Target: methylmalonyl-CoA epimerase from an unclassified Candidatus Aminicenantes bacterium (possibly one domain of the protein): MSRIKGLDHIAVAVRDLEEALKIWQEKLGLILEKVEEVESEGIKVAHLRTPEGFTIELMTPLVSGSSLEKFLAQKGEGLHHLCFEVEDIDQWEEDLTSRGISFLPGYPKAGSRQTIIAFVHPRSMTGVLVEFAQPKGSK

Starting binder, a nanobody, numbered like the target by simple position along the chain: EVQLVESGGGLVQPGGSLRLSCVGSGRFSLFDYYGWYRQAPGQEPEFLARISDGGSTEYADSVKGRFTISRDLAKSTVYLQMDYLKPEDTAVYYCNAELEYVPAEAWGQGTQVTVSS

Backbone model:
């Protein structure tokens, strides 16, 4: 039986990654681990780590017209989604579907940090965009 | 995987009408927006019309008043009614479906519309 293993990351939408890093990295003191372009999602992501190892992702649009650019236009900068780690995303899809929750079309697919990811619609999650991520195979 | 299949294209005289249909498979009803685009040879794709899952519509100025988008999500179908067709409407017409907050979309293979006397 597949289940949520924990909270994988919180993602924040930002307009300007360098300006956001002045806040999150420099003022708040989080550790910048890497910056990554995720072409499948059309975003550039800075991965910040808390002292206990929890990940905050700062996301900025990589391409014009992307869904993240539309989010920023409509909602502004701020919290974008929560992501939970799951052990087996295919089994998780089966389990959630049986409970009336479907992965969004186009998922599962490859995500950042070599994960396999999926989103569910906010309508299914009390208005919150929720992601599930399966880590790169047993490391 | 969502697959979209357009139909209803063909040859029509100027001033005529056509109704395009787009039938979606699988999780078609989970998209936020459904739309129609067209592309003539050697030109960039042109947005024509969009309808939300809640029914709100948007039209390009070039087709406003002549084209009408509608949908029947219970039948997984989106329609484009095209009236008063002109030779410049000749193109391949594509339907698409897209999500608002994540970069996932589906496109059909296209249907040819030719307006010629």
């Amino acid at each position: 039986m597949s289940r949520i293993k924990g909270l994988d990351h919180i993602a924040v939408a930002v307009r300007d990654l360098e300006e956001a890093l002045k806040i999150w990295q420099e003022k708040l003191g989080l550790i910048l681990e890497k910056v990554e372009e995720v072409e499948s999602e059309g975003i550039k992501v800075a991965h910040l780590r808390t002292p206990e190892g929890f990940t905050i992702e700062l996301m900025t649009p990589l391409v014009s017209g992307s869904s993240l650019e539309k989010f920023l236009a409509q909602k502004g900068e701020g919290l974008h989604h929560l992501c939970f780690e799951v052990e087996d995303i295919d089994q998780w899809e089966e389990d959630l579907t049986s409970r009336g929750i479907s992965f969004l079309p186009g998922y599962p697919k490859a995500g950042s940090r070599q994960t396999i990811i999926a989103f569910v619609h906010p309508r299914s999650m009390t208005g919150v965009l929720v992601e599930f991520a399966q880590p790169k195979g047993s490391k | 995987e969502v697959q979209l299949v357009e139909s209803g294209g063909g040859l029509v005289q100027p001033g005529g009408s056509l109704r395009l249909s787009c039938v979606g498979s699988g999780r078609f009803s989970l998209f936020d927006y459904y739309g129609w685009y067209r592309q003539a040879p050697g030109q960039e794709p042109e947005f024509l019309a969009r309808i939300s899952d809640g029914g709100s519509t948007e039209y390009a100025d070039s087709v406003k008043g002549r084209f009408t988008i509608s949908r029947d999500l219970a039948k997984s179908t989106v329609y484009l009614q095209m009236d008063y067709l002109k030779p410049e409407d000749t193109a391949v017409y594509y339907c698409n479906a897209e999500l608002e907050y994540v970069p996932a979309e589906a496109w059909g293979q296209g249907t040819q519309v030719t307006v010629s006397s």

Structures and outcomes alike are computed, not measured: a structure prediction model builds each complex, and its scoring of the interface decides whether a swap is said to help or hurt binding. The starting binder is the first parent; a candidate predicted to bind better replaces it, and otherwise the parent stays.

Problem: D53K changes a residue in CDR2 of the binder, replacing an acidic side chain with a basic one. For a report that needs only a short answer, what is the expected effect of D53K on binding?

Solution: It is expected to diminish binding. In the parent, the binder's Asp53 forms a salt bridge with Arg123 of the target, a pairing of opposite charges. Lys53 carries a positive charge, like Arg123 itself, and the model finds no reliable placement for it. The likely reason is that attraction has been exchanged for repulsion. The parent keeps Asp53.

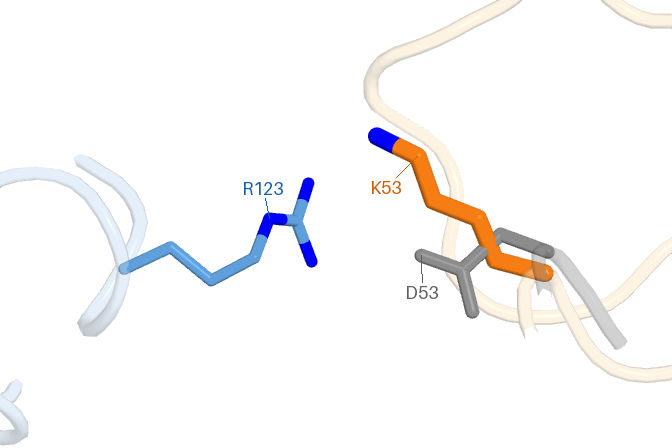
Close-up of D53K with the target's Arg123 drawn; the old side chain is gray, the new one orange and the target's residue blue. The close-ups each come from a single predicted structure, whose polar contacts are dashed; the text follows the consensus of the predictions, so the two can differ.

Problem: F31M lies in CDR1 of the binder and trades an aromatic side chain for a flexible, nonpolar one. Does the F31M variant bind the target more tightly than the parent does, according to the prediction?

Solution: No, it is predicted to bind less tightly. Phe31 of the binder lies against Pro105, a residue in one of the target's loops. Met31 is also nonpolar, yet its position in the model is too uncertain to credit it with any contact. Since both side chains are greasy, the loss probably has more to do with the missing aromatic ring than with polarity. Phe31 stays in the parent.

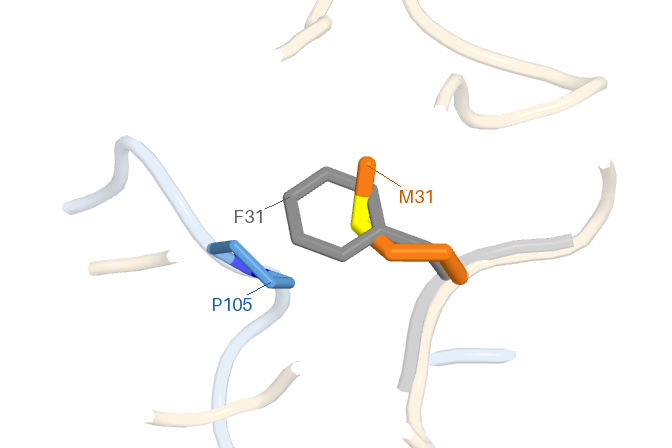
Close-up of F31M with the target's Pro105 drawn.

Problem: L99T falls in CDR3 of the binder, where a branched, nonpolar side chain gives way to a smaller one bearing a hydroxyl group. How is the predicted favourability of binding affected by L99T?

Solution: It is essentially unaffected, by prediction. The parent's Leu99 rests against Leu104 of the target, while Thr99 makes only marginal contact with it. Elsewhere in CDR3, the binder's Tyr101 picks up contacts with the target's Pro122 and Leu129. One reading is that these gains offset the weakened contact at position 99. A result this close to level does not displace the parent, which retains Leu99.

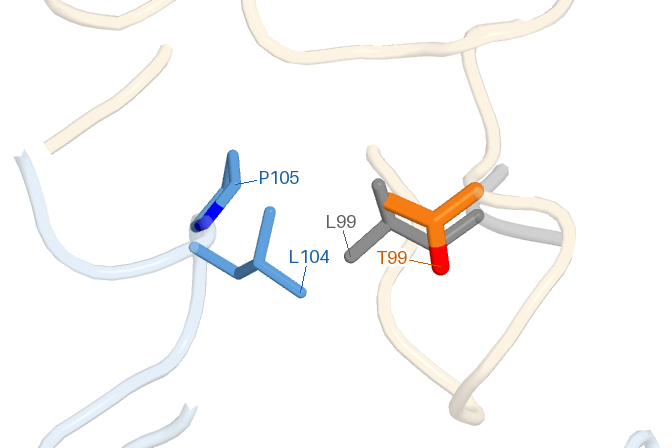
Close-up of L99T with the target's Leu104 and Pro105 drawn.

Problem: L30N is a CDR1 swap in the binder, from a nonpolar side chain to a polar amide. Is the L30N variant worth pursuing for binding, if the prediction is the guide?

Solution: No, it is predicted to bind worse. Leu30 of the binder packs against the target's Pro105, nonpolar against nonpolar. Asn30 has no dependable position in the model, so no replacement contact can be claimed for it. The probable cause is polarity: an amide gains little from sitting beside a proline and gives up the hydrophobic contact that leucine supplies. The parent goes forward with Leu30.

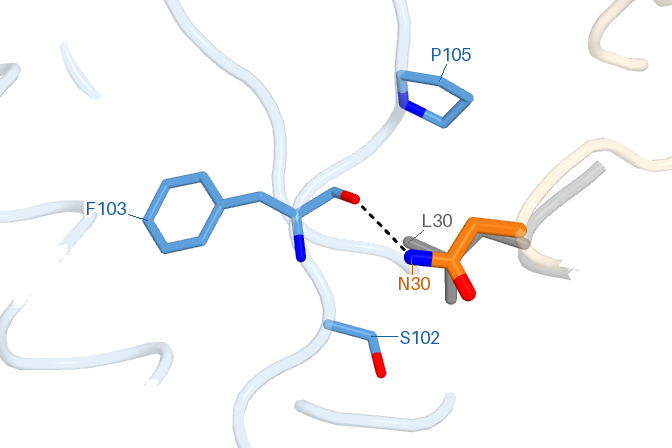
Close-up of L30N with the target's Ser102, Phe103 and Pro105 drawn.

Problem: R27F, again in CDR1 of the binder, puts an aromatic ring where there is a long, positively charged side chain. Rate R27F as positive, negative or null for predicted affinity.

Solution: Negative, most likely. Arg27 of the binder is a busy residue. It forms a salt bridge with the target's Glu93, its side chain hydrogen-bonds to the backbone of the target's Phe103, Leu104 and Tyr107, and it packs on Pro105. Phe27 cannot be placed with confidence. Phenylalanine could in principle still offer a nonpolar surface to the proline, but it has neither the charge to pair with Glu93 nor any side-chain group for ordinary hydrogen bonds, which is the likely reason for the loss. Arg27 remains.

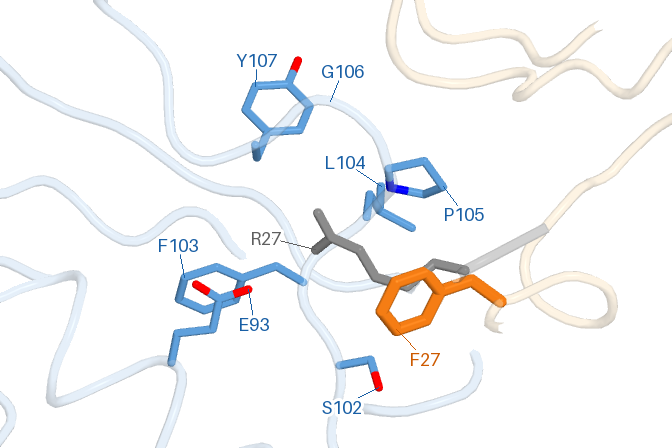
Close-up of R27F with the target's Glu93, Ser102, Phe103, Leu104, Pro105, Gly106 and Tyr107 drawn.

Problem: R27S returns to the same CDR1 position, this time with a small, polar, uncharged side chain. In brief, what is the expected effect of R27S on binding?

Solution: It is expected to diminish binding. The parent's Arg27 still has its salt bridge with the target's Glu93, its hydrogen bonds to the backbone of Phe103, Leu104 and Tyr107, and its packing on Pro105. The model gives no trustworthy pose for Ser27. Unlike phenylalanine, serine can hydrogen-bond, but it is short and uncharged, so it probably cannot reach as far or pair with Glu93. The parent is unchanged.

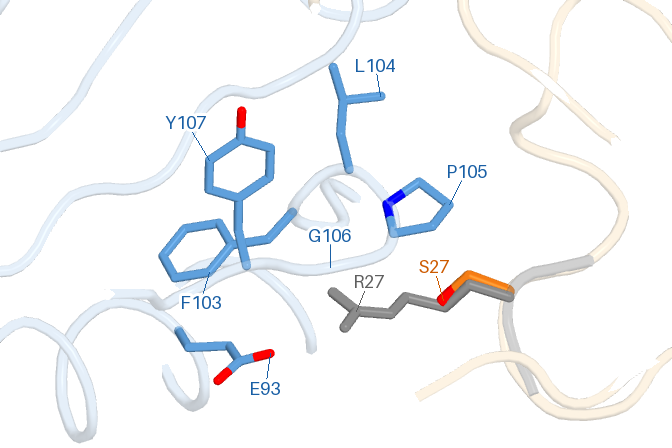
Close-up of R27S with the target's Glu93, Phe103, Leu104, Pro105, Gly106 and Tyr107 drawn.

Problem: Y101F removes one hydroxyl group from an aromatic residue in CDR3 of the binder. Does the candidate with Y101F bind the target more tightly than the parent, as predicted?

Solution: No, the prediction is that it binds just as tightly. Tyr101 packs on Phe71 and Lys75 of the target, and its backbone hydrogen-bonds to Ser67. Phe101 keeps both packing contacts, although the backbone hydrogen bond no longer appears. The natural inference is that the aromatic ring matters more here than the hydroxyl. With no predicted gain, the parent keeps Tyr101.

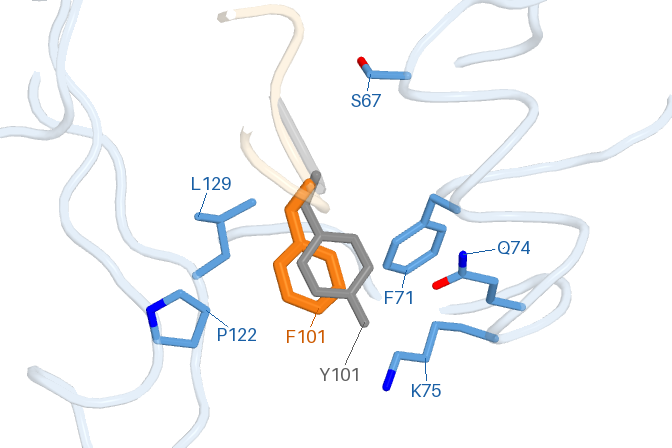
Close-up of Y101F with the target's Ser67, Phe71, Gln74, Lys75, Pro122 and Leu129 drawn.

Problem: R27H gives the CDR1 position a ring that can hydrogen-bond and can sometimes carry a positive charge. How does R27H affect the predicted favourability of binding?

Solution: It goes down, according to the model. Arg27 of the binder once more supplies the salt bridge with the target's Glu93, the hydrogen bonds to the backbone of Phe103, Leu104 and Tyr107, and the contact with Pro105. His27 ends up without a position that can be relied on. Histidine is shorter than arginine and is mostly uncharged near neutral pH, so it is probably a poor stand-in for a long side chain with a lasting charge. Arg27 is retained.

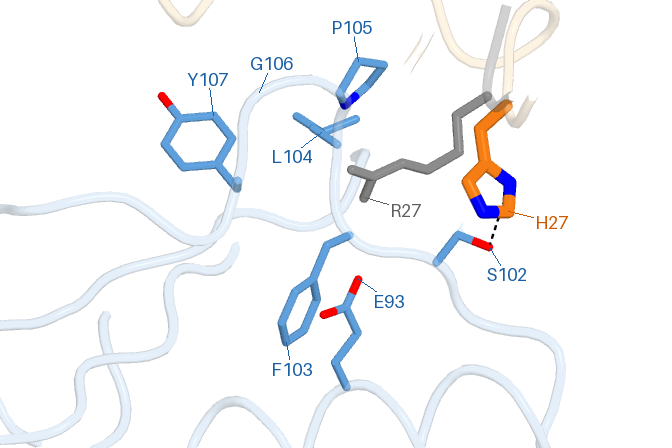
Close-up of R27H with the target's Glu93, Ser102, Phe103, Leu104, Pro105, Gly106 and Tyr107 drawn.

Problem: V102T sits in CDR3 of the binder and exchanges a nonpolar side chain for a polar one of much the same size. Is the V102T variant worth pursuing, going by predicted binding?

Solution: No, it is predicted to bind worse. Val102 of the binder nestles among three target residues, Tyr107, Phe119 and Leu129, which together offer a largely nonpolar surface. The modelled position of Thr102 is too doubtful to support any contact. Because the two side chains are so alike in size, the added hydroxyl group is the likeliest culprit. Val102 stays.

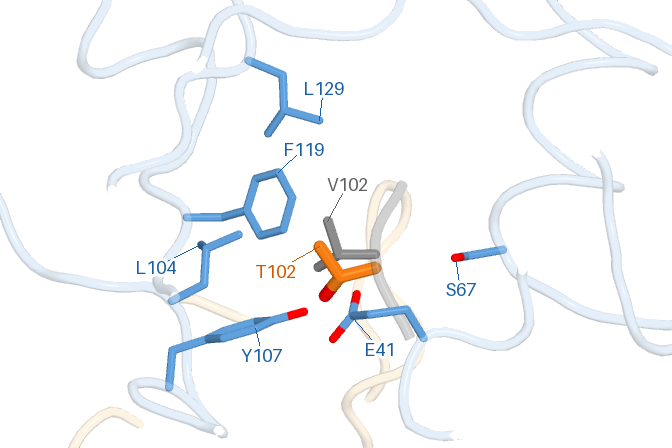
Close-up of V102T with the target's Glu41, Ser67, Leu104, Tyr107, Phe119 and Leu129 drawn.

Problem: E100G strips the acidic side chain from a CDR3 residue of the binder, leaving only a hydrogen. Would E100G be rated positive, negative or null for predicted affinity?

Solution: Negative, most likely. In the parent, Glu100 has no more than glancing contact with Ser67, Lys70 and Gln74, all on the target. Gly100 has no side chain to make contacts, and its modelled position is uncertain. Losing a negative charge close to Lys70 may account for part of the drop, but contacts this slight do not fully explain it. The parent holds on to Glu100.

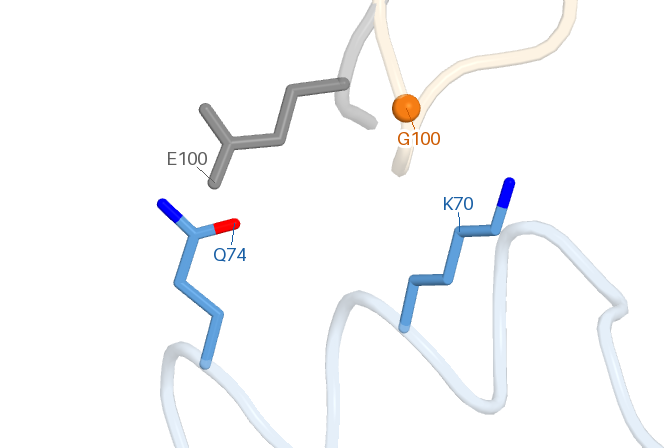
Close-up of E100G with the target's Lys70 and Gln74 drawn.

Problem: D53Y revisits the CDR2 position of the binder, now replacing the acidic side chain with a large aromatic one. Put briefly, what is D53Y expected to do to binding?

Solution: It is expected to enhance binding. Asp53 forms a salt bridge with the target's Arg123; Tyr53 gives that up and packs against the same arginine. Around it, the binder's Leu30 gains contact with Leu104, and Tyr101 with Pro122 and Leu129, while the backbone hydrogen bond from the binder's Pro103 to Lys109 disappears. A plausible reason is that an aromatic ring sits well against arginine, without the like-charge clash that lysine brings. D53Y is carried forward, so the new parent has Tyr53.

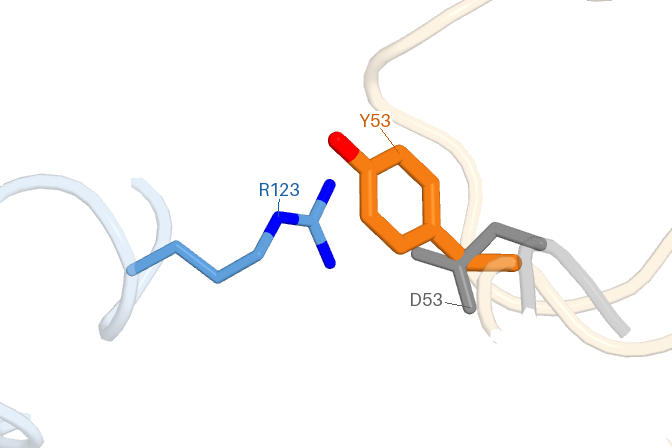
Close-up of D53Y with the target's Arg123 drawn.

Problem: Y101W enlarges the aromatic side chain in CDR3 of the binder, on the parent that now carries Tyr53. Does this candidate bind the target more tightly than that parent, in the prediction?

Solution: No, it is predicted to bind about as tightly. Tyr101 in this parent packs on the target's Pro122 and Leu129. Trp101 keeps both contacts and adds Phe71 and Lys75, along with a backbone hydrogen bond to His80. The longer list brings no predicted benefit, and the contacts do not show why. The parent continues with Tyr101.

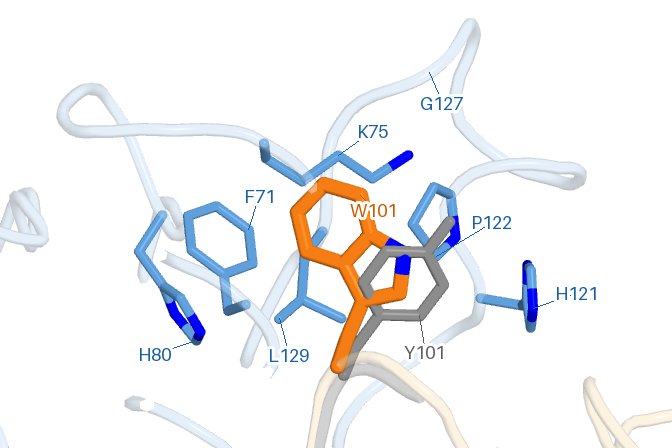
Close-up of Y101W with the target's Phe71, Lys75, His80, His121, Pro122, Gly127 and Leu129 drawn.

Problem: A104L puts a larger nonpolar side chain near the end of CDR3 in the binder. How does A104L change the computed favourability of binding?

Solution: It goes down, by prediction. Ala104 of the binder has only a faint contact with the target's Pro105, whereas Leu104 of the binder packs on it properly. Judged by that contact alone, the swap should help, so the contacts do not explain the result. Extra bulk may carry a cost here that they do not reveal. Ala104 remains in the parent.

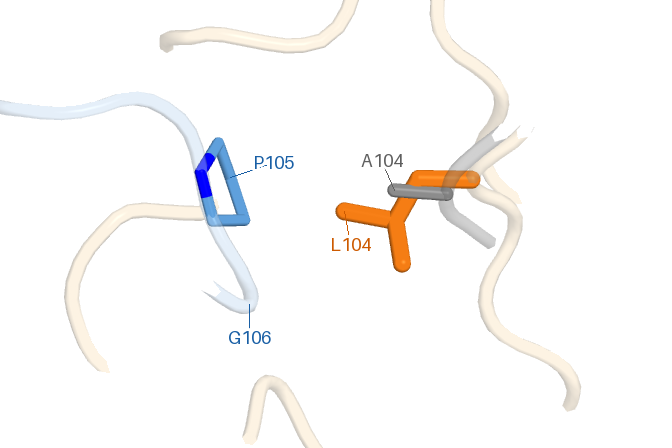
Close-up of A104L with the target's Pro105 and Gly106 drawn.

Problem: F31I takes up the CDR1 aromatic position of the binder again, with a branched nonpolar side chain. Is F31I worth pursuing for predicted binding?

Solution: No, it is predicted to bind far worse. Phe31 packs on Pro105 of the target, and the model cannot settle where Ile31 goes. Methionine, the other nonpolar replacement tried here, is also predicted to weaken binding. Together they suggest that being hydrophobic is not enough and that the flat aromatic ring is what suits this proline. Phe31 stays put.

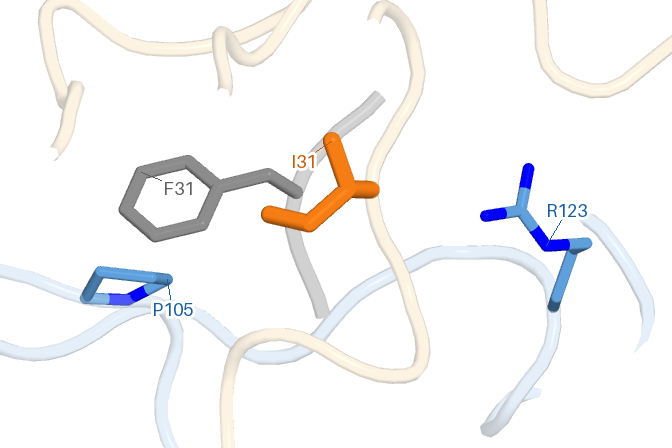
Close-up of F31I with the target's Pro105 and Arg123 drawn.

Problem: V102F fills the CDR3 position of the binder with a bulkier, aromatic side chain that is still nonpolar. Rate V102F as positive, negative or null for predicted affinity.

Solution: Negative, most likely. Val102 packs on the target's Tyr107 and Phe119 in this parent, and Phe102 touches both plus Leu104 and Leu129. Tyr101 of the binder also gains contacts, with Ser67, Lys70 and Gln74. Against that, Val2 loses Pro105, Leu30 loses Leu104, and Glu98 loses its salt bridge with Lys70. The larger side chain probably disturbs its surroundings more than its own contacts repay. Val102 is kept.

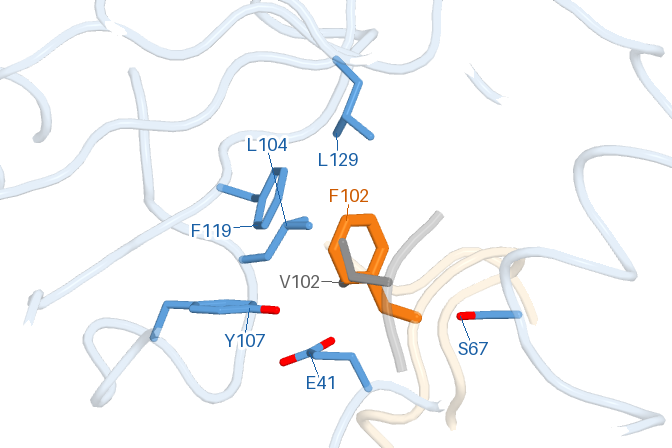
Close-up of V102F with the target's Glu41, Ser67, Leu104, Tyr107, Phe119 and Leu129 drawn.

Problem: L99S replaces the nonpolar CDR3 residue of the binder with a very small polar one. What, in short, is the expected effect of L99S on binding?

Solution: It is expected to enhance binding, and by a large margin. Leu99 packs on the target's Leu104; Ser99 gives that up and only grazes Ser67. Other binder residues gain instead: Leu30 reaches Ser102, Tyr101 reaches His121, and Val102 reaches Leu104. Perhaps the smaller side chain lets its neighbours settle better, but the contacts do not account for so large a gain. Threonine was neutral here, though on the earlier parent with Asp53, so the two are not directly comparable. L99S is carried forward beside Tyr53.

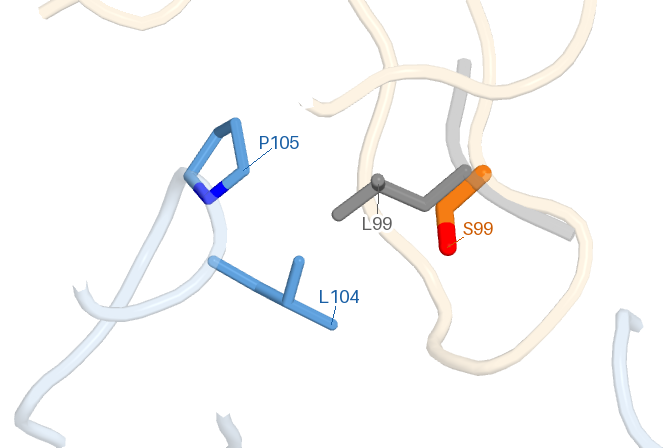
Close-up of L99S with the target's Leu104 and Pro105 drawn.

Problem: Y101W is put to the test again in CDR3 of the binder, now on the parent with both Tyr53 and Ser99. Does it bind the target more tightly than this parent, as far as the model can tell?

Solution: No, the prediction is again just as tightly. Tyr101 packs on the target's His121, Pro122 and Leu129. Trp101 keeps all three and adds Phe71 and Lys75, and the binder's Glu100 gains a salt bridge with Lys75. As before, more contacts come without a predicted improvement, and nothing in them says why. The parent keeps Tyr101.

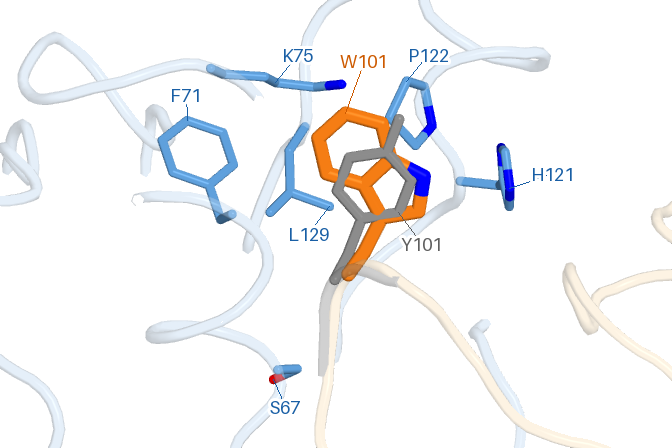
Close-up of Y101W with the target's Ser67, Phe71, Lys75, His121, Pro122 and Leu129 drawn.

The best design overall is the parent with two swaps, D53Y and L99S. It is predicted to bind far better than the starting binder, though its modelled interface earns only moderate confidence: EVQLVESGGGLVQPGGSLRLSCVGSGRFSLFDYYGWYRQAPGQEPEFLARISYGGSTEYADSVKGRFTISRDLAKSTVYLQMDYLKPEDTAVYYCNAESEYVPAEAWGQGTQVTVSS

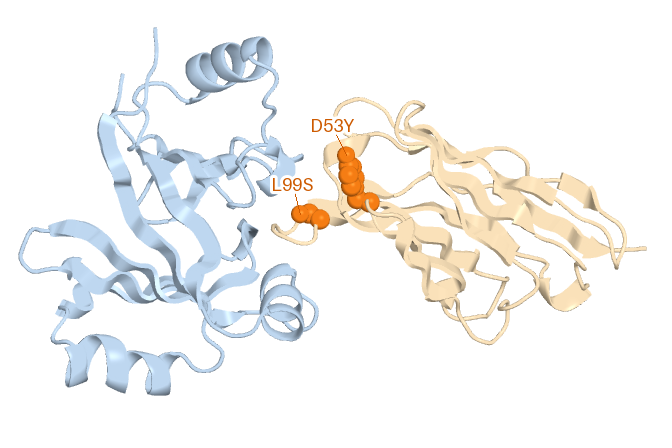
The whole final complex, with the target in pale blue, the binder in pale orange, and the side chains that differ from the start shown as orange spheres.

What does this target want from a binder? The predictions favor a CDR1 built around its Pro105 loop. Position 27 calls for arginine, with the length and charge to pair with Glu93 and hydrogen-bond to the loop's backbone; phenylalanine, serine and histidine are all predicted to fall short. Position 31 calls for an aromatic ring, since methionine and isoleucine both lose ground, and position 30 favors nonpolar leucine over polar asparagine.

Beside Arg123, position 53 does best with tyrosine; aspartate is workable, and a positive charge is to be avoided. In CDR3, position 102 suits a mid-sized nonpolar side chain, with both a polar match and a bulky ring predicted to do worse. Position 101 accepts any of the three aromatic residues tried, so enlarging it offers no expected gain. Position 99 favors small serine, although the reason remains unclear. Glutamate at 100 and alanine at 104 are best left alone. Asp32, which pairs with Arg123, and Glu98, which pairs with Lys70, also belong to the modelled interface, but no swap tests them.

The broader lesson is that extra contacts are no guarantee: at positions 101, 102 and 104, larger side chains touch more of the target without any predicted improvement.